# Fitting a Nanobody to a Greasy Patch with an Acidic Edge

The target, a putative PIN family toxin from Kosmotogaceae, posed a problem of mixed chemistry. Its site set a hydrophobic patch beside exposed aspartates, so a binder had to cover oily side chains without stranding charges away from water or a partner.

Target sequence: MRIVLDTNVLVSALINPYGKPAAVLNAILSRFVVPCYDARIIDEYERVLRRPRFQFSNDDIRSLLDFFLREGSFGSPEPVSIKLPDLSDLPFVEVARASGAPIVTGNAKHFPENLARVMSPAMLVDVIHKRY

Starting nanobody: QVQLQESGGGLVQAGGSLRLSCAASGRIENNPAMGWFRQAPGKEREFVAAILLFDDRTYDADSVKGRFAISRDNAKNTVYLQMNSLKPEDTAVYYCAARRLMLDRSDPSNYDYWGQGTQVTVSS

The predicted pose of the binder on its target:
């Protein structure tokens, strides 16, 4: 199953290892779920994870991102000519449309439903449990 | 909910080799970074090596680099520490431990689960 992972879900998973965001990340690391991305998305993950306030290990950030690059699905999406509430969300919408994969986010209001499928972390966990 | 069990310790002559094993049971996926620490009498626990279970990336302390190698069994939640060219100063209790991602691997306080330890004694 393929998804487009919102950066905030990734951060939440790493801060709280026992929540629904962490269950999504665990499914990715177990290879049950395939993250779809492009270069802009990976760059955003790196920038956000390296913010000093998180105090995340630089080695573990690199290892996690290398895993995404190795085991995930790189896309080359077509540009989408639309207005979004936050232009930094445009790469996620573009990759989701190109891949057909849902965007997994806790902030569904950031992503117009007419552009791409949107799922919460809890919804994805329920889908995983029903299939496997 | 994670249990860790070390094995493979013992007495060995200087220059010899040992392989330690750490079997993990329970739900390890929330703590996918495993490591080895050692503690000699009167000293603090010292980082030895670590491995990330999802991609097999390893890290070694400078004091053991080139002599020790951490690895895992892909089919089991078992981590190994291969110890070669052993020296008397390697004498210690060796502990297996598990931590969540993104924490400093060398800080024992970042590890949520610990084994009971296995004694390694290196004689001259």
């Amino acid at each position: 199953m393929r998804i487009v992972l919102d950066t905030n879900v990734l951060v939440s998973a790493l801060i709280n290892p026992y929540g629904k965001p962490a269950a999504v990340l665990n499914a990715i690391l177990s290879r049950f779920v395939v993250p779809c991305y492009d270069a802009r998305i990976i760059d955003e993950y790196e920038r956000v994870l390296r913010r000093p306030r998180f105090q995340f290990s630089n080695d573990d950030i690199r290892s996690l991102l290398d895993f995404f690059l190795r085991e995930g699905s790189f896309g080359s999406p077509e540009p989408v000519s639309i207005k979004l509430p936050d232009l930094s969300d445009l790469p996620f919408v573009e990759v989701a449309r190109a891949s057909g994969a849902p965007i997994v986010t806790g902030n569904a209001k950031h992503f117009p439903e007419n552009l791409a499928r949107v799922m919460s972390p809890a919804m994805l966990v329920d889908v995983i449990h029903k299939r496997y | 909910q994670v249990q860790l069990q070390e094995s493979g310790g013992g007495l060995v002559q200087a220059g010899g080799s040992l392989r330690l094993s750490c079997a993990a049971s329970g739900r390890i996926e929330n703590n996918p970074a495993m490591g080895w620490f050692r503690q000699a009498p009167g000293k603090e626990r010292e980082f030895v090596a670590a491995i990330l279970l999802f991609d097999d990336r390893t890290y070694d302390a400078d004091s053991v680099k080139g002599r020790f190698a951490i690895s895992r069994d892909n089919a089991k939640n078992t981590v190994y520490l291969q110890m070669n060219s052993l020296k008397p100063e390697d004498t210690a209790v060796y502990y297996c431990a598990a931590r969540r991602l993104m924490l400093d691997r060398s800080d024992p306080s970042n590890y949520d689960y610990w084994g009971q330890g296995t004694q390694v004694t290196v004689s001259s």

All structures and binding outcomes here were computed, and none was measured. Numbering is sequential along each chain, with no antibody scheme. Each mutant was built on the running best and compared with it, and all mutations were in the nanobody.

## 1. Positions 29, 54, 100 and 102

The first mutant changed glutamate 29 to phenylalanine, phenylalanine 54 to leucine, arginine 100 to alanine and methionine 102 to leucine. Glu29 had touched target Asn26, and Arg100 had hydrogen-bonded to the target's Ile15 backbone. Phe54 and Met102 had covered hydrophobic residues, including target Leu64.

The predicted binding verdict was strongly unfavorable. No reliable pose emerged, and the loss could not be assigned to one mutation.

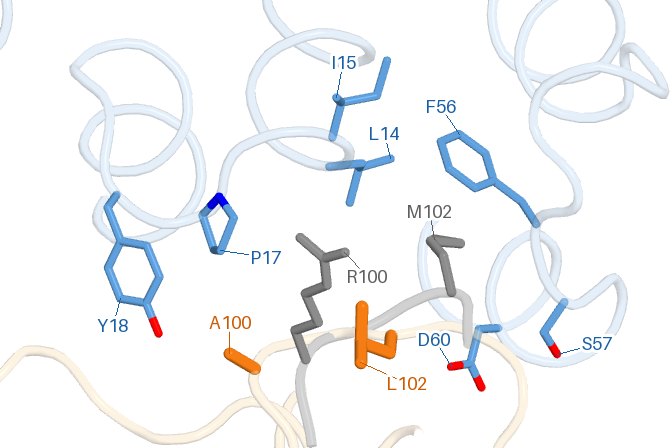
Methionine 102 to leucine and arginine 100 to alanine, overlaid on the earlier pose near target Leu14, Ile15 and Pro17, with old side chains gray, new ones orange and target residues blue. These views use one predicted model apiece and draw its polar contacts as dashes; only those that persist from model to model count as bonds in the text.

## 2. Positions 55 and 103

Aspartate 55 to glutamate came with leucine 103 to arginine. Asp55 had grazed target Ser63, Phe67 and Arg70, and Leu103 had brushed target Ser57 and Asp60.

Here the computed call was that binding went down. Glu55 gained a salt bridge to target Arg70, while Arg103 made only glancing contacts. An exposed salt bridge competes with water and may have offered little.

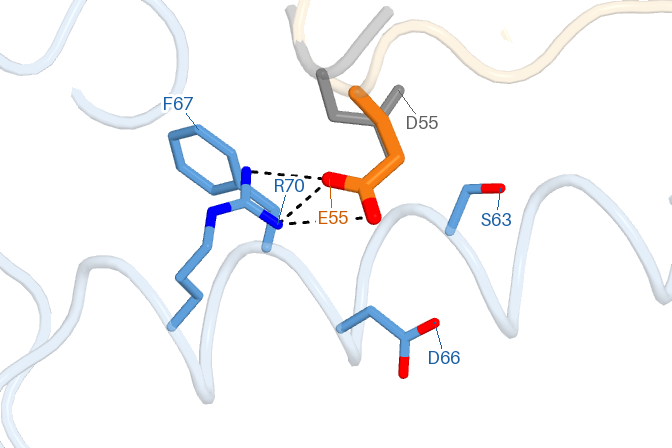
Aspartate 55 to glutamate, with target Ser63, Phe67 and Arg70.

## 3. Positions 54 and 59

This mutant changed phenylalanine 54 to leucine and tyrosine 59 to lysine. Phe54 had rested against target Leu29, Leu64 and Phe67, while Tyr59 lay against target Asp59 and hydrogen-bonded to target Ser63.

With these in place, the target was predicted to be engaged far worse, without a dependable pose. Leucine may have underfilled the hydrophobic patch, though it was never tested alone.

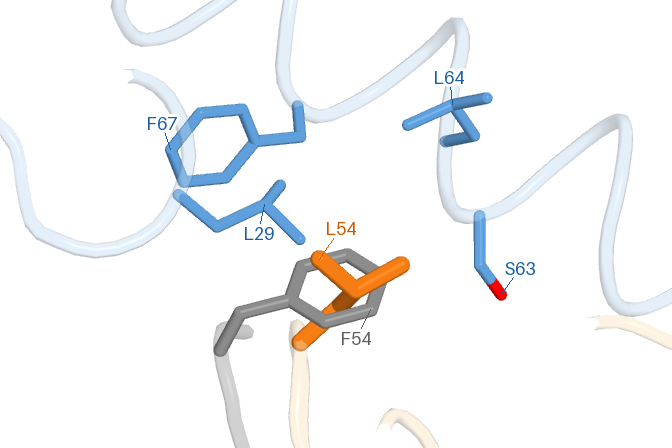
Phenylalanine 54 to leucine, with target Leu29, Leu64 and Phe67.

## 4. Positions 30, 31, 57 and 59

Next came asparagine 30 to aspartate, asparagine 31 to proline, arginine 57 to lysine and tyrosine 59 to arginine. Asn30 had hydrogen-bonded to target Asn26, and Asn31 had no steady partner. Arg57 and Tyr59 had bonded to target Ser63, with Arg57 also pairing with target Asp66.

The modelled verdict was heavily unfavorable, and placement was uncertain. Disrupted hydrogen bonds or a proline-stiffened loop could have contributed.

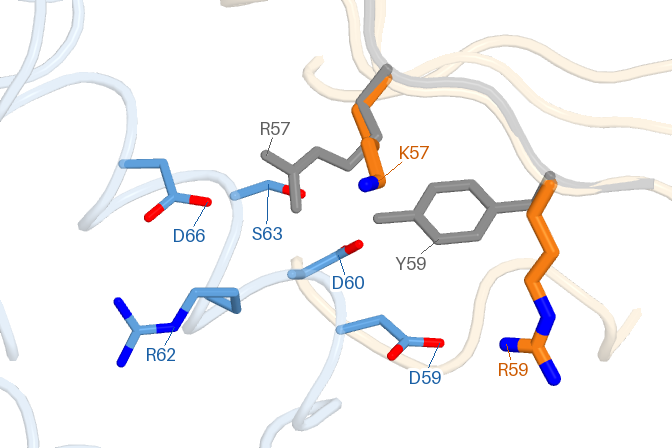
Arginine 57 to lysine and tyrosine 59 to arginine, overlaid on the earlier pose near target Asp59, Ser63 and Asp66.

## 5. Position 55

The sole mutation was aspartate 55 to leucine, at a residue that had only skimmed target Ser63, Phe67 and Arg70.

The call was that predicted binding fell sharply, with no trustworthy pose. Such light contacts did not explain the drop. Perhaps this CDR2 loop needed a small polar residue to hold its shape.

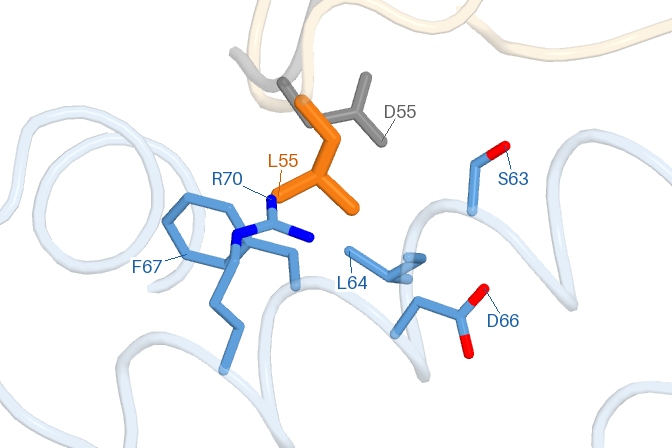
Aspartate 55 to leucine, overlaid on the earlier pose near target Ser63, Phe67 and Arg70.

## 6. Positions 52, 59, 99 and 103

This mutant combined leucine 52 to glutamine, tyrosine 59 to aspartate, arginine 99 to glutamine and leucine 103 to methionine. Both leucines had grazed target Asp60, Arg99 had formed a salt bridge with it, and Tyr59 had leaned on target Asp59.

The target was modelled as engaged far worse, and no pose was convincing. Removing a positive charge and adding a negative one near the target's aspartates plausibly hurt.

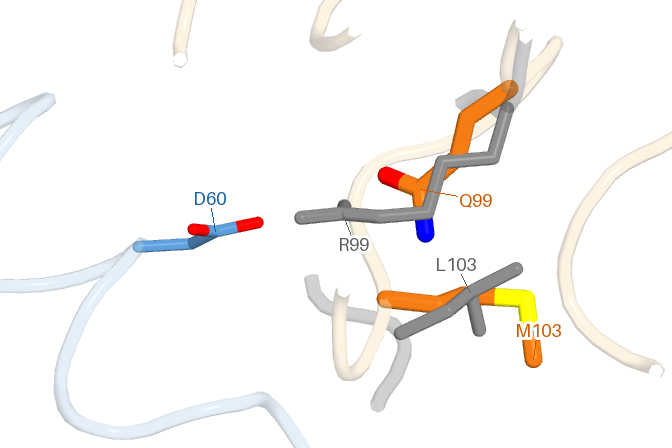
Leucine 103 to methionine and arginine 99 to glutamine, overlaid on the earlier pose near target Asp60.

## 7. Position 59

Tyrosine 59 to phenylalanine removed just a hydroxyl from a side chain that had packed against target Asp59 and hydrogen-bonded to target Ser63.

The computed verdict was neutral, so the running best stayed. Phe59 kept the packing, and binder Arg57 now lay near the like-charged target Arg62. The lost hydrogen bond was apparently dispensable.

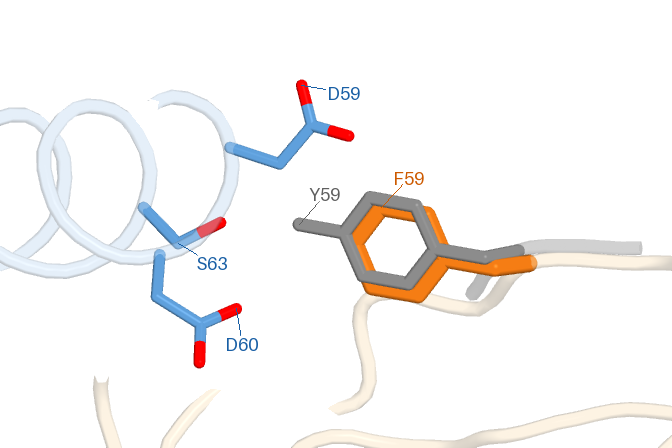
Tyrosine 59 to phenylalanine, with target Asp59, Asp60 and Ser63.

## 8. Positions 100 and 102

Arginine 100 to isoleucine accompanied methionine 102 to glutamate. Arg100 had touched target Ile15 and Pro17, and Met102 had nestled among target Leu14, Phe56, Asp60, Ile61 and Leu64.

The call for this pair was a steep fall in predicted binding, with no credible pose. Glutamate was the likelier cause, since burying a negative charge beside an aspartate is costly.

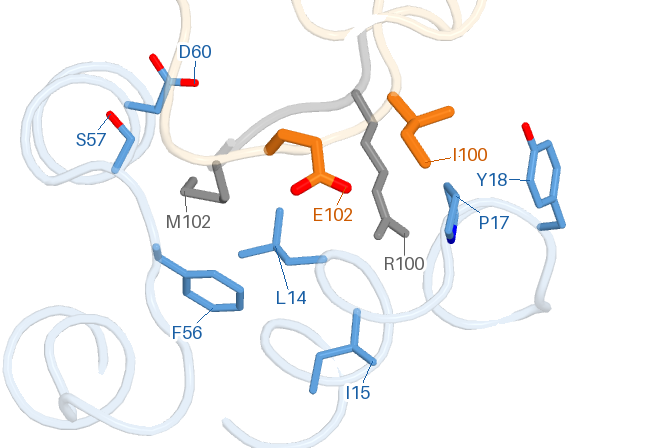
Methionine 102 to glutamate and arginine 100 to isoleucine, overlaid on the earlier pose near target Leu14, Pro17 and Asp60.

## 9. Position 99

Arginine 99 to tyrosine replaced a CDR3 residue that had formed a salt bridge with target Asp60.

With tyrosine in place, predicted engagement was far worse and the pose unresolved. This isolated mutation suggested that the charge pair mattered, although the ring may also have fitted poorly.

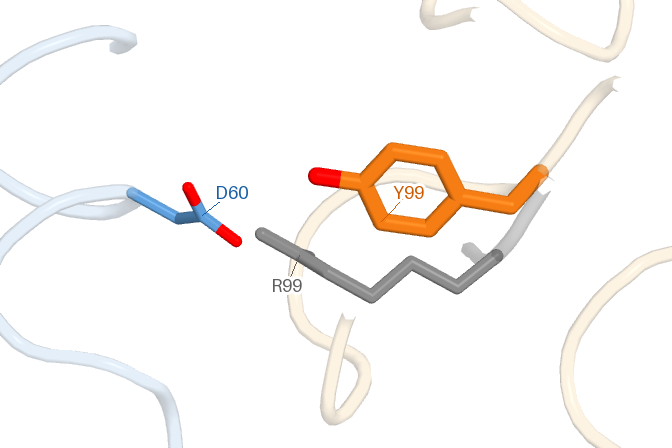
Arginine 99 to tyrosine, with target Asp60.

## 10. Position 32

Proline 32 to arginine altered a CDR1 residue that had made no steady target contact.

The predicted verdict was strongly favorable, and this mutant became the running best. Arg32 only brushed target Pro17 and Tyr18. However, binder Asn30 now bonded to target Asn26 through its backbone, packed against target Leu29 and hydrogen-bonded to target Ser30. Removing the rigid proline may have let the loop settle better.

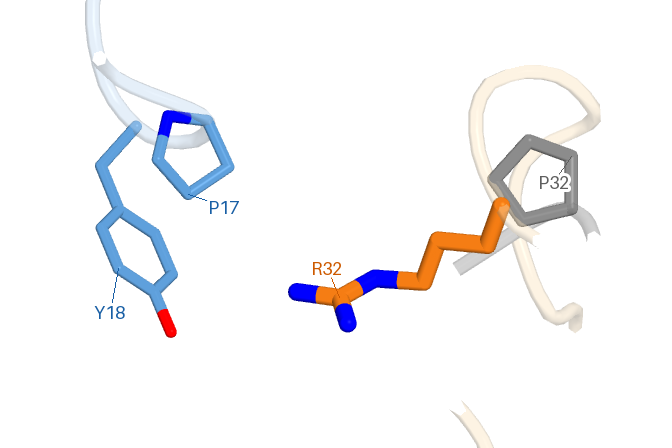
Proline 32 to arginine, with target Pro17 and Tyr18.

## 11. Positions 30, 32, 52 and 59

The mutations were asparagine 30 to aspartate, arginine 32 to serine, leucine 52 to isoleucine and tyrosine 59 to tryptophan. Asn30 had held target Asn26, Leu29 and Ser30, and Tyr59 had met target Asp59 and Ser63. Arg32 and Leu52 had touched the target lightly.

The computed call put binding far down, with no reliable placement. Disturbing the newly settled CDR1 was one possible cause.

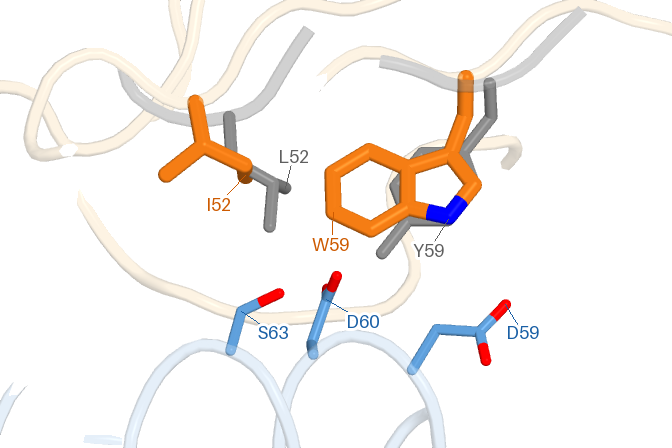
Tyrosine 59 to tryptophan and leucine 52 to isoleucine, with target Asp59, Asp60 and Ser63.

## 12. Positions 100 and 102

This mutant paired arginine 100 to threonine with methionine 102 to leucine. Arg100 had contacted target Ile15 and Pro17. Met102 had sat in the hollow by target Leu14, with a backbone hydrogen bond to target Ser57.

The target was predicted to be engaged better, and both mutations were carried forward. Thr100 still touched target Pro17. Leu102 kept the backbone bond and packed against target Leu14 and Asp60, but lost other contacts. In CDR1, Arg32 gained a hydrogen bond to target Asn26, and Asn30 regained its original one. Shorter side chains may have eased the overall fit.

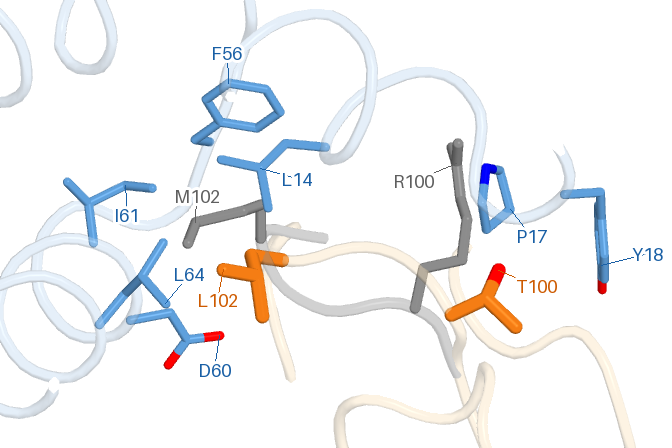
Methionine 102 to leucine and arginine 100 to threonine, with target Leu14, Pro17 and Asp60.

## 13. Position 105

Arginine 105 to tyrosine replaced a residue that had formed salt bridges with target Asp59 and Asp60.

The modelled verdict was strongly unfavorable, and no dependable pose appeared. With these neighboring residues, tyrosine apparently could not make up for the lost charge pairing.

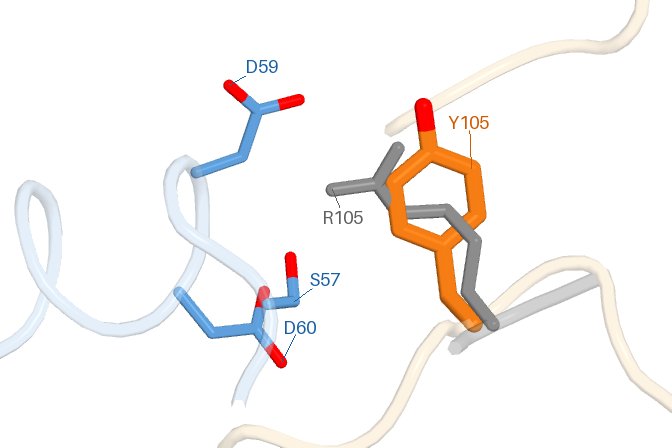
Arginine 105 to tyrosine, with target Ser57, Asp59 and Asp60.

## 14. Positions 30, 52, 57 and 104

This mutant carried asparagine 30 to serine, leucine 52 to phenylalanine, arginine 57 to asparagine and aspartate 104 to methionine. In that order, the old residues had bonded to target Asn26, packed against target Asp60, bonded to target Ser63 and grazed target Ser57.

The call was that expected binding dropped steeply, leaving the pose uncertain. Crowding or lost hydrogen bonds were possible causes, but neither was isolated.

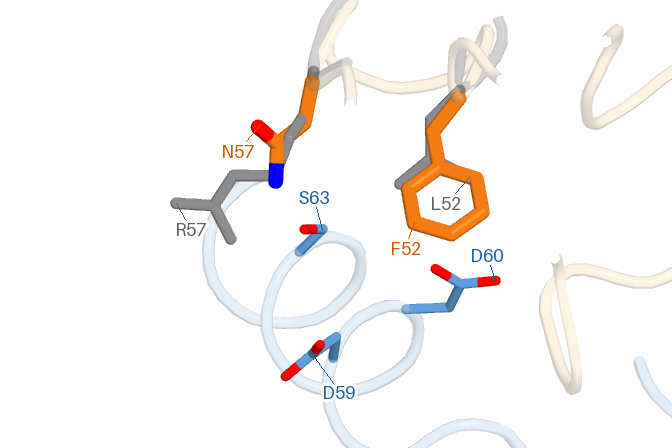
Arginine 57 to asparagine and leucine 52 to phenylalanine, overlaid on the earlier pose near target Asp59, Asp60 and Ser63.

## 15. Positions 33, 55, 59 and 105

Here the mutations were alanine 33 to glycine, aspartate 55 to asparagine, tyrosine 59 to threonine and arginine 105 to tyrosine. Ala33 had no steady contact, and Asp55 had skimmed target Ser63 and Arg70. Tyr59 had rested on target Asp59, and Arg105 had paired with target Asp59 and Asp60.

With these in place, predicted engagement was better, and all were kept. Asn55 hydrogen-bonded to target Ser63, while Gly33 and Thr59 had no steady partners. Tyr105 packed against target Asp59 and hydrogen-bonded to it. Since Tyr105 had fared badly alone, its value evidently depended on context. Shrinking binder residue 59 may have made room for it.

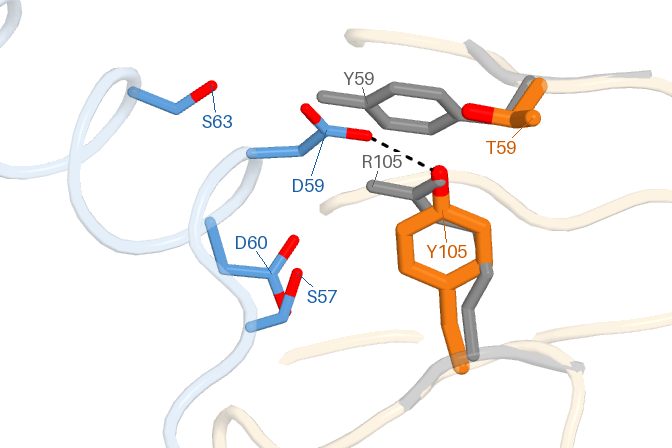
Arginine 105 to tyrosine and tyrosine 59 to threonine, with target Ser57, Asp59, Asp60 and Ser63.

## What this target wanted

Mutant 15 was the overall best, with a confidently modelled interface and far better predicted binding than the start. It carried Arg32, Gly33, Asn55, Thr59, Thr100, Leu102 and Tyr105.

Final nanobody: QVQLQESGGGLVQAGGSLRLSCAASGRIENNRGMGWFRQAPGKEREFVAAILLFNDRTTDADSVKGRFAISRDNAKNTVYLQMNSLKPEDTAVYYCAARTLLLDYSDPSNYDYWGQGTQVTVSS

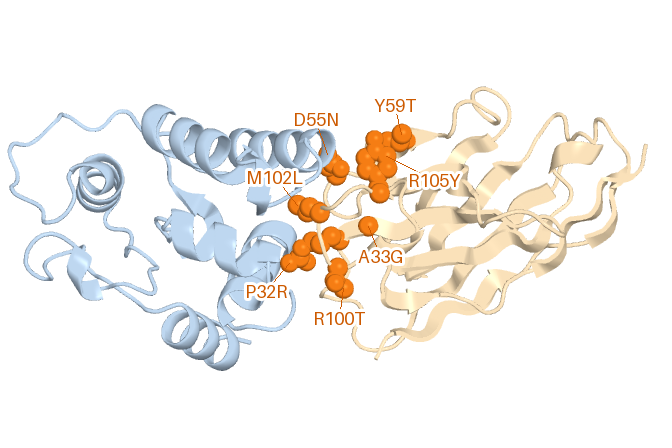
The final complex, with the target pale blue, the binder pale orange and side chains that differ from the start as orange spheres.

The predictions favored hydrophobic side chains over the greasy patch. Binder Phe54 covered target Leu29, Leu64 and Phe67, while binder leucines 101 to 103 lay along target Leu14, Ile15, Pro17 and Phe56, beside the compact Thr100.

At the acidic edge, they favored positive or hydrogen-bonding partners: binder Arg99 for target Asp60, and binder Arg57 and Tyr105 for target Asp59. Elsewhere they favored polar residues, with binder Asn55 at target Ser63 and binder Asn30 and Arg32 at target Asn26.

On the binder, the predictions argued against proline at 32, leucine at 55, tyrosine at 99, and tyrosine at 105 without accompanying mutations. Less certainly, because these were only tested in combination, they discouraged shrinking Phe54 or placing acidic residues at 59 or 102, near the target's aspartates.